# Reading a minibinder's interface with NuoE

The target is the bacterial NADH-quinone oxidoreductase subunit NuoE.

Target sequence: MEQEETLDLAPLYGVLNEYRTQHGAVIPVLQKAQELYGWLPREVLEIVAREMKVPLSQIYGVVTFYSQFYLSRRGRHVCRQCDGTACHVKGASRIIDTVENSLGIKAGETTPDYRVTFEVVYCLGSCGLAPVAMVDDRVVGHLVPESMVKLVNDLE

Starting binder sequence: NEQVRMIKEMAREAMEKSRMLMEELEEVIREHHGHYSEEDRRYMRRLIRHLERLRNVVKNLLGMADGMSEEDKEILREMKKRMESQIEYFKKQ

Predicted structure:
């Protein structure tokens, strides 16, 4: 029963074998692995680290802040809360805390049902609307914690 | 070399994100003229911590750069040094 929820790792070992003669090619391996799974699960990163003899901490150190690598499975909806200076002074921190608590996740993560990925960003270019967020492709302004939580919880 | 191309792309993105954070820090400094609240100081420390993590991205990319030319490695070293200088500047504000 547990086996139905595990990753199929055979394709990953195929990629590792393809790159075995390319010493130090860990980043292309990670790119291929993400193409296989849609994101970079911890188990995949652990196997890559072990098989290519690169410390797992070094892998996390480079992938965490690169926009093309996903360390969480992406939700059907992506919410980006701005915490740039204009939004911060108008209470974005409280919005962030309230949304994290409501969803049960930290910024950068995806809800377990794969409904919402929540992110914090530092510039949306809409200072007149602060506090502002982007929900999918829609800019939403003049936010308070209650309105942002309702908006996020109403996403299907 | 596929690895080298990706290292350069990742370093460029780290630098762009750093530039954006530095602009936010400059705005906090400009708005306050040295009169920071406790909340302002916590916010500044959080942004500086993010800059440090981005500097570490460049450091870790250098650790993976065996196939890069010395010229390209020096570009990454200069990026890291510039980031370190800017981090030190903001810590003194």
């Amino acid at each position: 029963m547990e086996q139905e929820e595990t990753l199929d790792l055979a394709p990953l070992y195929g990629v590792l074998n393809e790159y075995r003669t390319q010493h130090g090619a860990v980043i292309p391996v990670l790119q291929k692995a993400q193409e296989l799974y849609g994101w970079l699960p911890r188990e995949v990163l652990e196997i890559v680290a072990r098989e290519m003899k690169v410390p797992l901490s070094q892998i996390y150190g480079v992938v965490t802040f690169y926009s093309q690598f996903y360390l969480s499975r992406r939700g059907r909806h992506v919410c980006r809360q701005c915490d740039g200076t204009a939004c911060h002074v108008k209470g974005a921190s409280r919005i962030i805390d309230t949304v994290e608590n409501s969803l049960g996740i930290k910024a950068g993560e995806t809800t377990p049902d794969y409904r919402v990925t929540f992110e914090v960003v530092y510039c949306l270019g809409s200072c007149g609307l602060a506090p502002v967020a982007m929900v999918d492709d829609r800019v939403v302004g003049h936010l308070v914690p209650e309105s942002m939580v309702k908006l996020v919880n109403d996403l299907e | 070399n596929e690895q080298v191309r990706m290292i350069k792309e990742m370093a460029r993105e780290a630098m762009e994100k750093s530039r954006m954070l530095m602009e936010e820090l400059e705005e906090v400094i400009r708005e306050h003229h040295g009169h920071y609240s406790e909340e302002d100081r916590r916010y500044m420390r959080r942004l500086i911590r993010h800059l440090e993590r981005l500097r570490n991205v460049v450091k870790n990319l250098l650790g993976m750069a065996d196939g890069m030319s010395e010229e390209d490695k020096e570009i990454l070293r200069e990026m890291k040094k510039r980031m370190e200088s800017q981090i030190e500047y903001f810590k003194k504000q």

Every structure and binding outcome here comes from prediction, and none has been measured.

## Mutant 1

Q: Does changing the binder's Glu13 to Lys and Glu27 to Val favour binding or disfavour it?

A: It disfavours predicted binding, so the starting design remains the reference. On helix 1, Glu13 hydrogen-bonds to the side chain and backbone of target Ser67, whereas Lys13 only rests against target Tyr66. Val27 nearly loses touch with target Thr85. Either loss could be responsible.

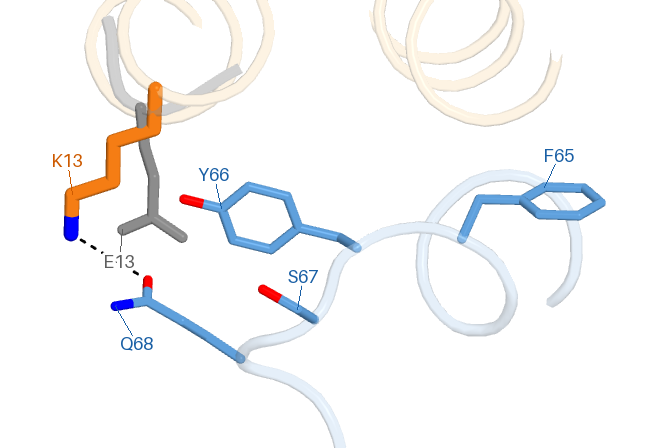
Glu13 to Lys beside target Tyr66 and Ser67, with the old side chain gray, the new one orange and target residues blue. Throughout, dashed lines are the polar contacts of just the one model drawn; the description keeps to bonds found in a majority of the models.

## Mutant 2

Q: Is binding preserved with Met10 to Ala and Met20 to Val?

A: No, predicted binding is greatly reduced, and no reliable complex emerges. In the reference, Met10 lies among target Ile27, Val62, Tyr66 and Phe69, while Met20 meets target Cys123. Alanine probably underfills the hydrophobic patch around position 10, though the two effects cannot be separated here.

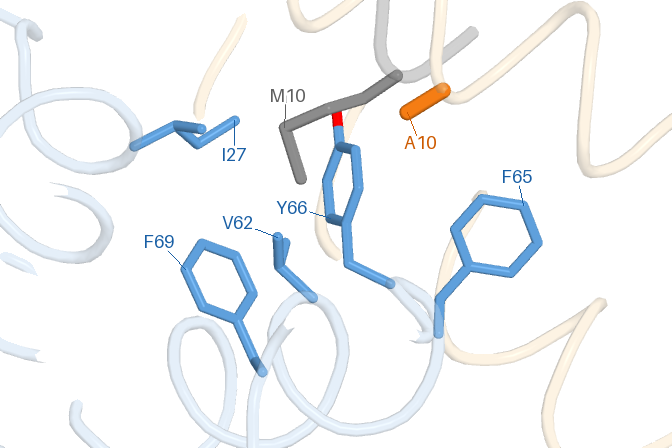
Met10 to Ala among target Ile27, Val62, Tyr66 and Phe69.

## Mutant 3

Q: How do Gly34 to His and Asp66 to Glu affect recognition of the target?

A: Predicted recognition suffers badly. Neither binder loop position makes a lasting target contact before or after. Elsewhere, binder Met10 loses target Phe69 and binder Glu9 loses its hydrogen bond to target Tyr66, but the contacts do not explain so large a drop.

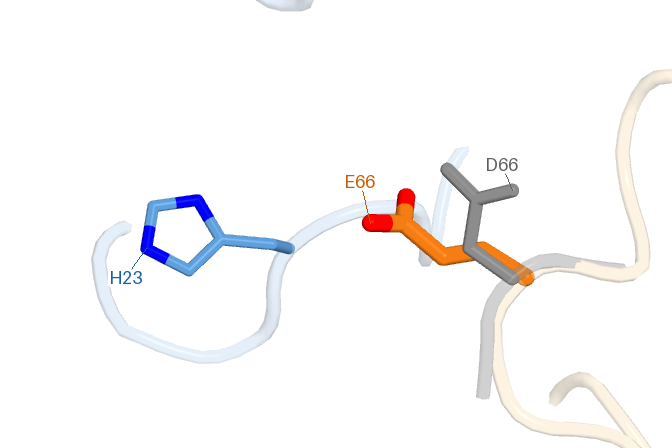
Binder Asp66 to Glu, shown with target His23.

## Mutant 4

Q: With Glu39 to Leu and Leu54 to Trp, does the binder hold on more tightly than the reference?

A: No, modelled binding is far weaker, and the binder's placement becomes uncertain. On helix 2, Glu39 has no steady partner, while Leu54 lies against target Phe65. Tryptophan may be too bulky beside that ring.

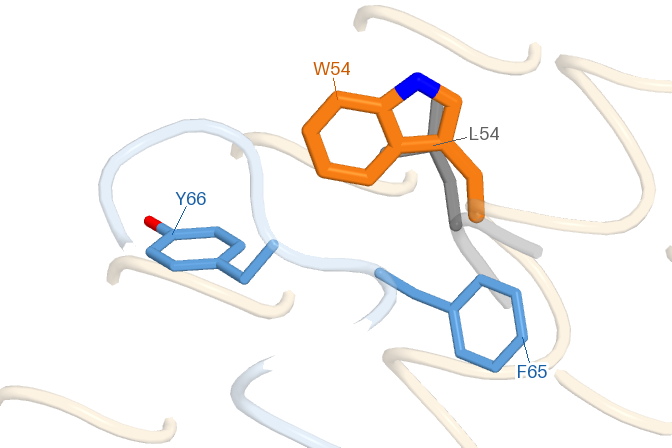
Leu54 to Trp beside target Phe65 and Tyr66.

## Mutant 5

Q: Do Glu13 to Asn, Asn60 to Gln, Gly63 to Asp and Met64 to Val enhance binding?

A: No, they sharply reduce predicted binding, leaving no trustworthy pose. In the reference, Met64 reaches target Val26, Ile27, Gln58 and Val62, a largely nonpolar surface that valine may be too short to cover. Binder Glu13's bonds to target Ser67 and Asn60's contact with target Gln58 are also at risk.

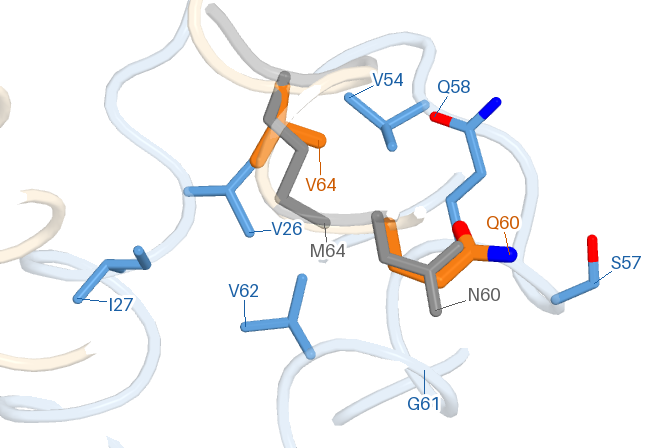
Met64 to Val and Asn60 to Gln near target Val26, Ile27, Gln58 and Val62.

## Mutant 6

Q: Do Glu13 to Tyr, Glu31 to Tyr, Glu39 to Thr and Val57 to His make it bind better?

A: No, it is predicted to bind far worse, without a dependable structure to inspect. Binder Glu31 and Glu39 lack steady contacts in the reference, whereas Glu13 and Val57 meet the target's Phe65 to Ser67 stretch. Histidine might crowd target Phe65, but no single substitution can be blamed.

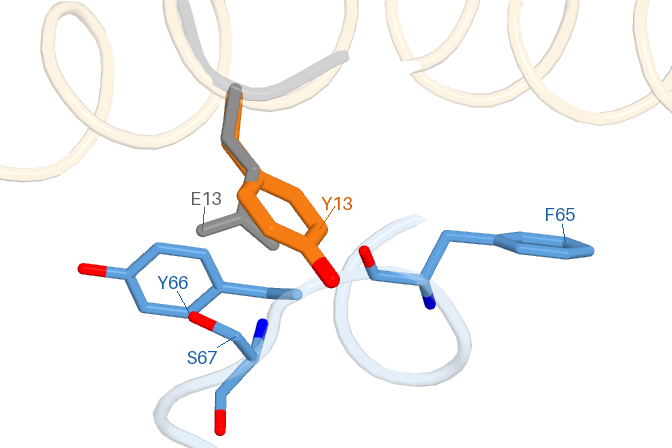
Glu13 to Tyr near target Phe65, Tyr66 and Ser67, with the mutant laid onto the reference pose.

## Mutant 7

Q: Do Met20 to Val and Glu24 to Asn favour binding or disfavour it?

A: They strongly favour predicted binding, and both are carried into a new reference. Val20 keeps methionine's contact with target Cys123 and adds target Tyr122. Asn24 retains the packing against target Gly84 and the hydrogen bonds to target Thr85. On helix 2, Glu39 now touches target His88, and Tyr43 settles against target Asp83. Shorter side chains may let this end seat more snugly, although the credit belongs to the pair.

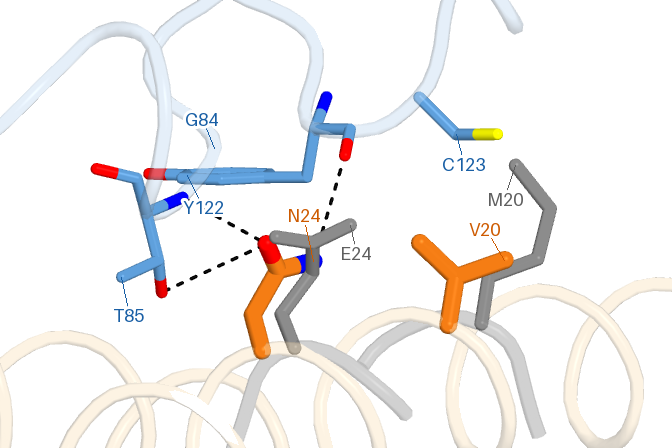
Glu24 to Asn and Met20 to Val with target Gly84, Thr85, Tyr122 and Cys123.

## Mutant 8

Q: Is binding preserved with Met10 to Ala and Val57 to Gly?

A: No, computed binding is reduced. Ala10 touches target Phe65 and Tyr66 but gives up Ile27, Val62 and Phe69, and Gly57 only grazes target Phe65. The lost contacts again suggest that position 10 needs a long hydrophobic side chain.

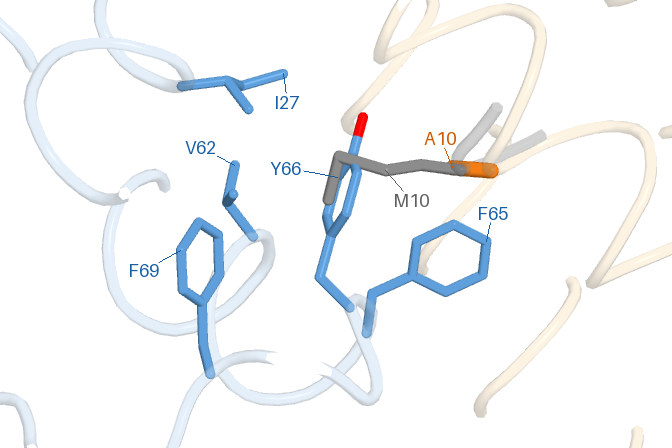
Met10 to Ala with target Ile27, Val62, Phe65, Tyr66 and Phe69.

## Mutant 9

Q: What happens to recognition with Val20 to Met, Asn24 to Gln, Arg53 to Lys and Leu54 to Ile?

A: It suffers greatly in the prediction. Gln24 keeps the bonds to target Thr85, but restoring Met20 gives up its position's contact with target Tyr122. Lys53 and Ile54 largely withdraw from target Phe65. Poorer cover of both aromatic rings is a plausible cause.

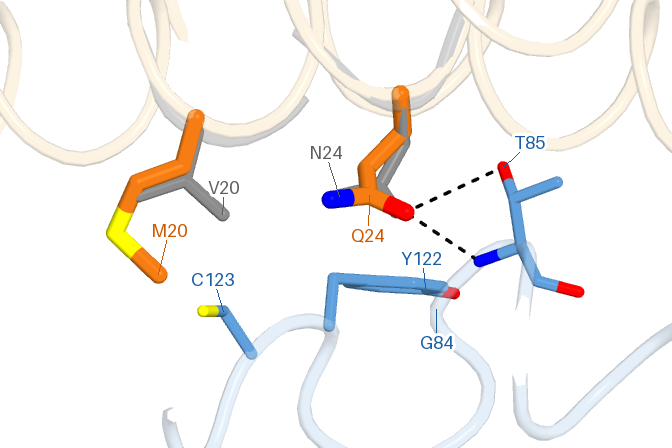
Asn24 to Gln and Val20 to Met beside target Gly84, Thr85, Tyr122 and Cys123.

## Mutant 10

Q: Do Met10 to Ile, Leu21 to Trp, Val28 to Ser and Leu54 to Ala give tighter binding than the reference?

A: No, expected binding is far weaker, and the binder cannot be placed with confidence. Four nonpolar contacts are altered together: Met10 with the patch around target Ile27, Leu21 with target Tyr122, Val28 with target Thr85 and Leu54 with target Phe65. Their individual costs are unknown.

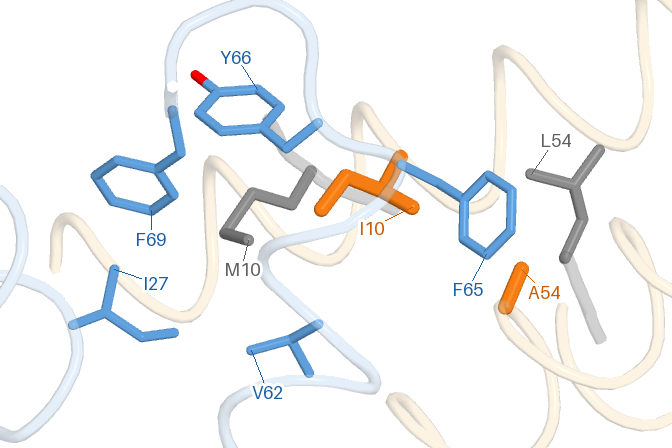
Met10 to Ile and Leu54 to Ala near target Ile27, Phe65 and Tyr66, with the mutant laid onto the reference pose.

## Mutant 11

Q: Do Met10 to Glu, Asn24 to Tyr, Leu61 to Ile and Gly63 to Pro enhance binding?

A: No, predicted binding falls steeply. Glu10 brings charge to a hydrophobic patch and retains only target Tyr66. Tyr24 touches target Gly84 and Thr85 without asparagine's hydrogen bonds, and Ile61 trades target Val62 for Tyr66. Proline, which lacks a backbone amide hydrogen, may also distort helix 2.

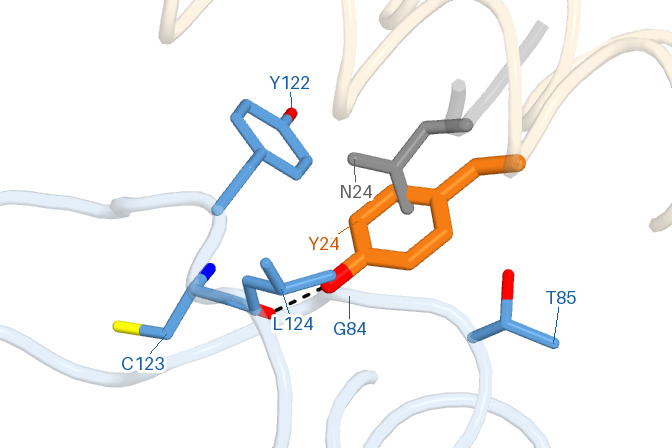
Asn24 to Tyr near target Gly84, Thr85 and Tyr122.

## Mutant 12

Q: Do Glu2 to Asp, Met6 to Ala, Asp40 to Ser and Leu61 to Val make it bind better?

A: No, predicted binding stays about the same, and the reference is kept. Asp2 hydrogen-bonds to target Gln22 in place of Tyr19. Ala6 still touches target Ile27, Val61 still meets target Val62, and Ser40 loses only a glancing contact with target His88. These positions seem to tolerate smaller side chains, at least together.

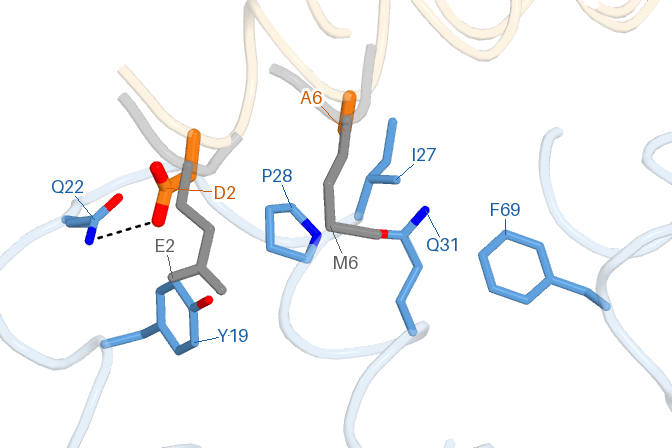
Glu2 to Asp and Met6 to Ala with target Tyr19, Gln22, Ile27 and Pro28.

## Mutant 13

Q: Do Gln3 to Asn and Leu21 to Phe favour binding or disfavour it?

A: They strongly disfavour modelled binding. Gln3 hydrogen-bonds to the target backbone at Gly24, Val26 and Ile27. Asn3 leaves that site and bonds to target Gln58, while Phe21 keeps leucine's contact with target Tyr122. An amide one carbon shorter may fail to reach the backbone, though the larger Phe21 could contribute.

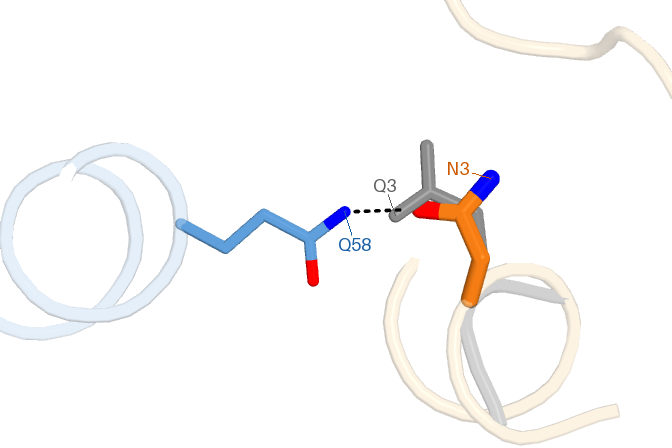
Gln3 to Asn beside target Gln58, with the old binder laid onto the new pose.

## Mutant 14

Q: Does binding survive Ile7 to Phe, Lys17 to Met, Tyr43 to Thr and Arg46 to Lys?

A: No, it is predicted to be much reduced, with no convincing bound arrangement. In the reference, Tyr43 bonds to the target backbone at Asp83 and Thr85 and leans on target His88, a reach threonine probably cannot match. Arg46 forms a salt bridge with target Asp83, which lysine might keep. Methionine cannot replace Lys17's side-chain bond to the backbone of target Phe65.

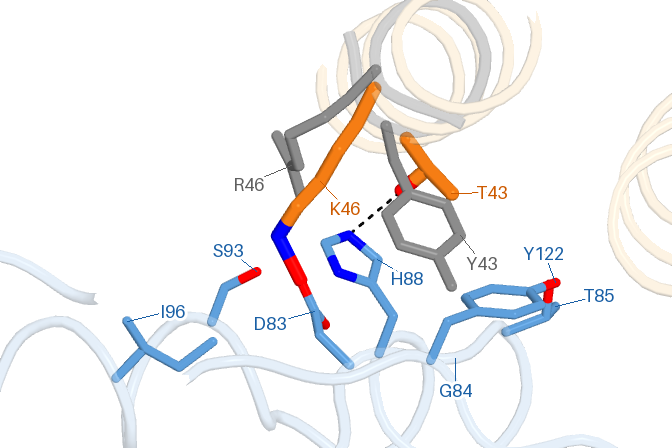
Tyr43 to Thr and Arg46 to Lys near target Asp83, Thr85 and His88.

## Mutant 15

Q: How does recognition respond to Glu13 to Tyr, Arg53 to Lys, Val57 to Gly and Asn60 to Ala?

A: Predicted recognition improves, and all four substitutions enter the reference. Tyr13 keeps glutamate's contacts with target Tyr66 and Ser67, and also packs against target Phe65 and bonds to its backbone. Lys53 and Gly57 only brush that ring, but binder Ala14 and Leu61 now meet it. Ala60 stays against target Gln58 and Gly61, though a hydrogen bond is lost.

The helices appear to repack around target Phe65. Tyr13, Lys53 and Gly57 each occur in an earlier, poorer mutant, so a losing combination need not condemn every member.

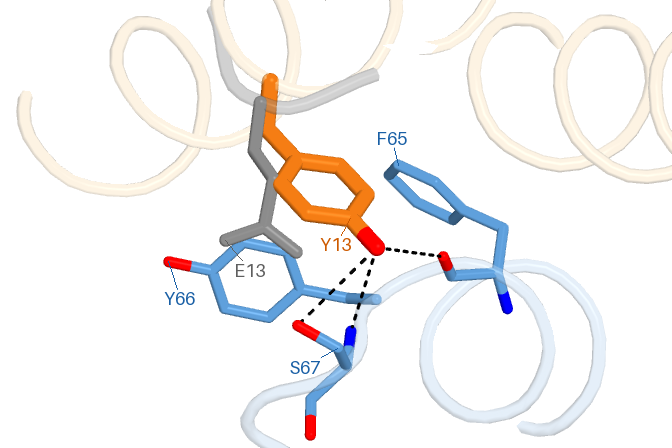
Glu13 to Tyr beside target Phe65, Tyr66 and Ser67.

## Mutant 16

Q: With Tyr13 to Asp, Ala14 to Leu, Val28 to Phe and Leu47 to Lys, is binding tighter than in the reference?

A: No, computed binding is far weaker. Asp13 scarcely reaches target Phe65 and Tyr66 and loses tyrosine's hydrogen bonds, although Leu14 still meets target Phe65. Phe28 moves from target Thr85 to His88. Lys47 abandons target Tyr122 for a salt bridge with target Asp83, which apparently cannot offset the losses.

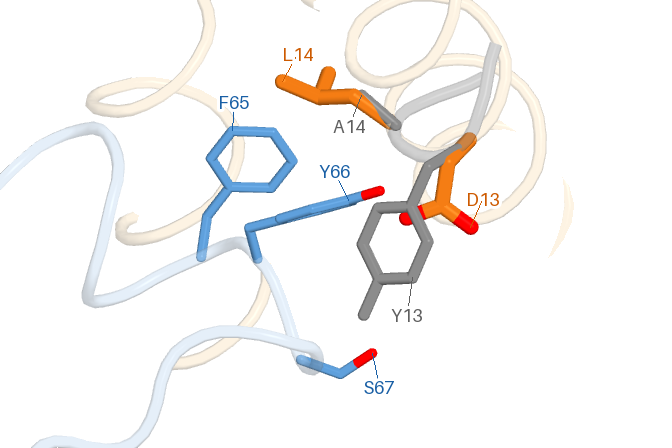
Tyr13 to Asp and Ala14 to Leu with target Phe65, Tyr66 and Ser67.

## Mutant 17

Q: Do Met10 to Ile, Tyr13 to Met, Val28 to Thr and Lys53 to Ser enhance binding?

A: No, they reduce predicted binding. Ile10 covers most of methionine's patch but misses target Phe69. Met13 keeps target Phe65 and Tyr66 but forms no hydrogen bonds. Thr28 gains a bond to target Thr85, and Ser53 remains marginal. The retained nonpolar packing may limit the damage.

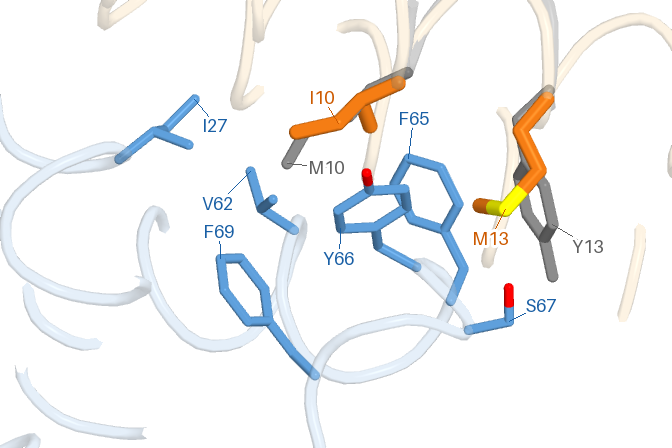
Met10 to Ile and Tyr13 to Met near target Phe65, Tyr66, Ser67 and Phe69.

## Mutant 18

Q: Do Glu2 to Asp, Gln3 to Glu, Asn24 to Met and Ala60 to Thr make it bind better?

A: No, it is expected to bind far worse. Met24 touches target Gly84 and Tyr122 but forfeits the bonds to target Thr85. Glu3 exchanges the backbone bond with target Gly24 for one with Ala25, and Asp2 loses the bond to target Tyr19. Thr60 keeps alanine's partners, so the disrupted polar contacts are the likelier cause.

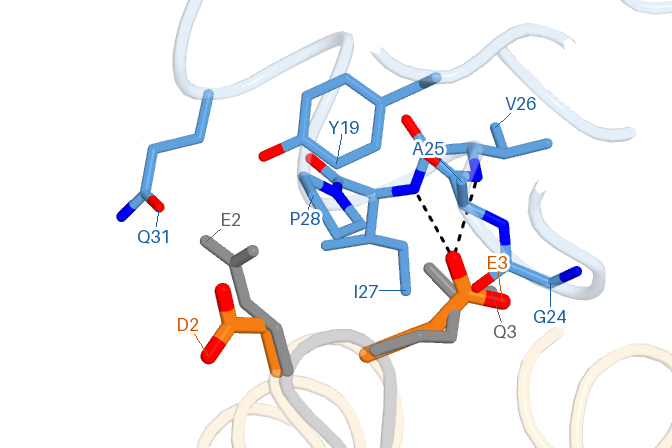
Gln3 to Glu and Glu2 to Asp near target Tyr19, Gly24, Ala25 and Pro28.

## What NuoE wants from a binder

The best design is mutant 15, predicted to bind far better than the start. It carries Glu13 to Tyr, Met20 to Val, Glu24 to Asn, Arg53 to Lys, Val57 to Gly and Asn60 to Ala.

Final sequence: NEQVRMIKEMARYAMEKSRVLMENLEEVIREHHGHYSEEDRRYMRRLIRHLEKLRNGVKALLGMADGMSEEDKEILREMKKRMESQIEYFKKQ

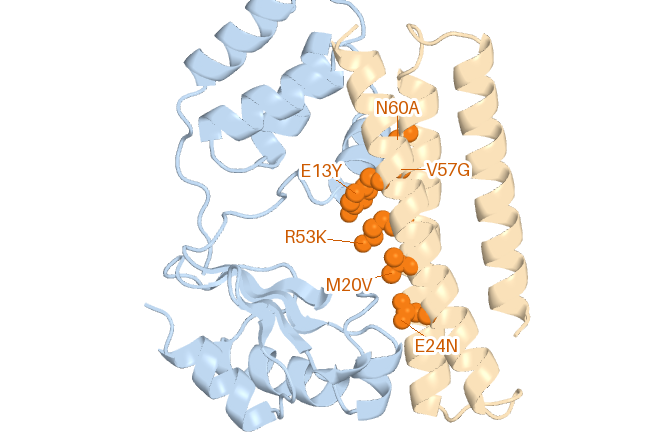
The final complex, with the target pale blue, the binder pale orange and side chains that differ from the start as orange spheres.

Since every mutant combines substitutions, preferences at single positions are inferences. The predictions favour long hydrophobic side chains at binder positions 10 and 64, against target Ile27 and Val62. At position 13 they favour tyrosine, which both packs and hydrogen-bonds along target Phe65 to Ser67. Binder Ala14, Leu54 and Leu61 surround target Phe65, with small residues nearby at 57 and 60, while binder Val20, Leu21 and Leu47 cover target Tyr122.

The favoured polar anchors are binder Gln3 on the target backbone around Val26, Asn24 on target Thr85, and Tyr43 and Arg46 at target Asp83. The predictions disfavour combinations that shorten or charge position 10, shorten Gln3 or Tyr43, strip hydrogen bonds from positions 13 or 24, or put bulky aromatics in place of Leu21 or Leu54.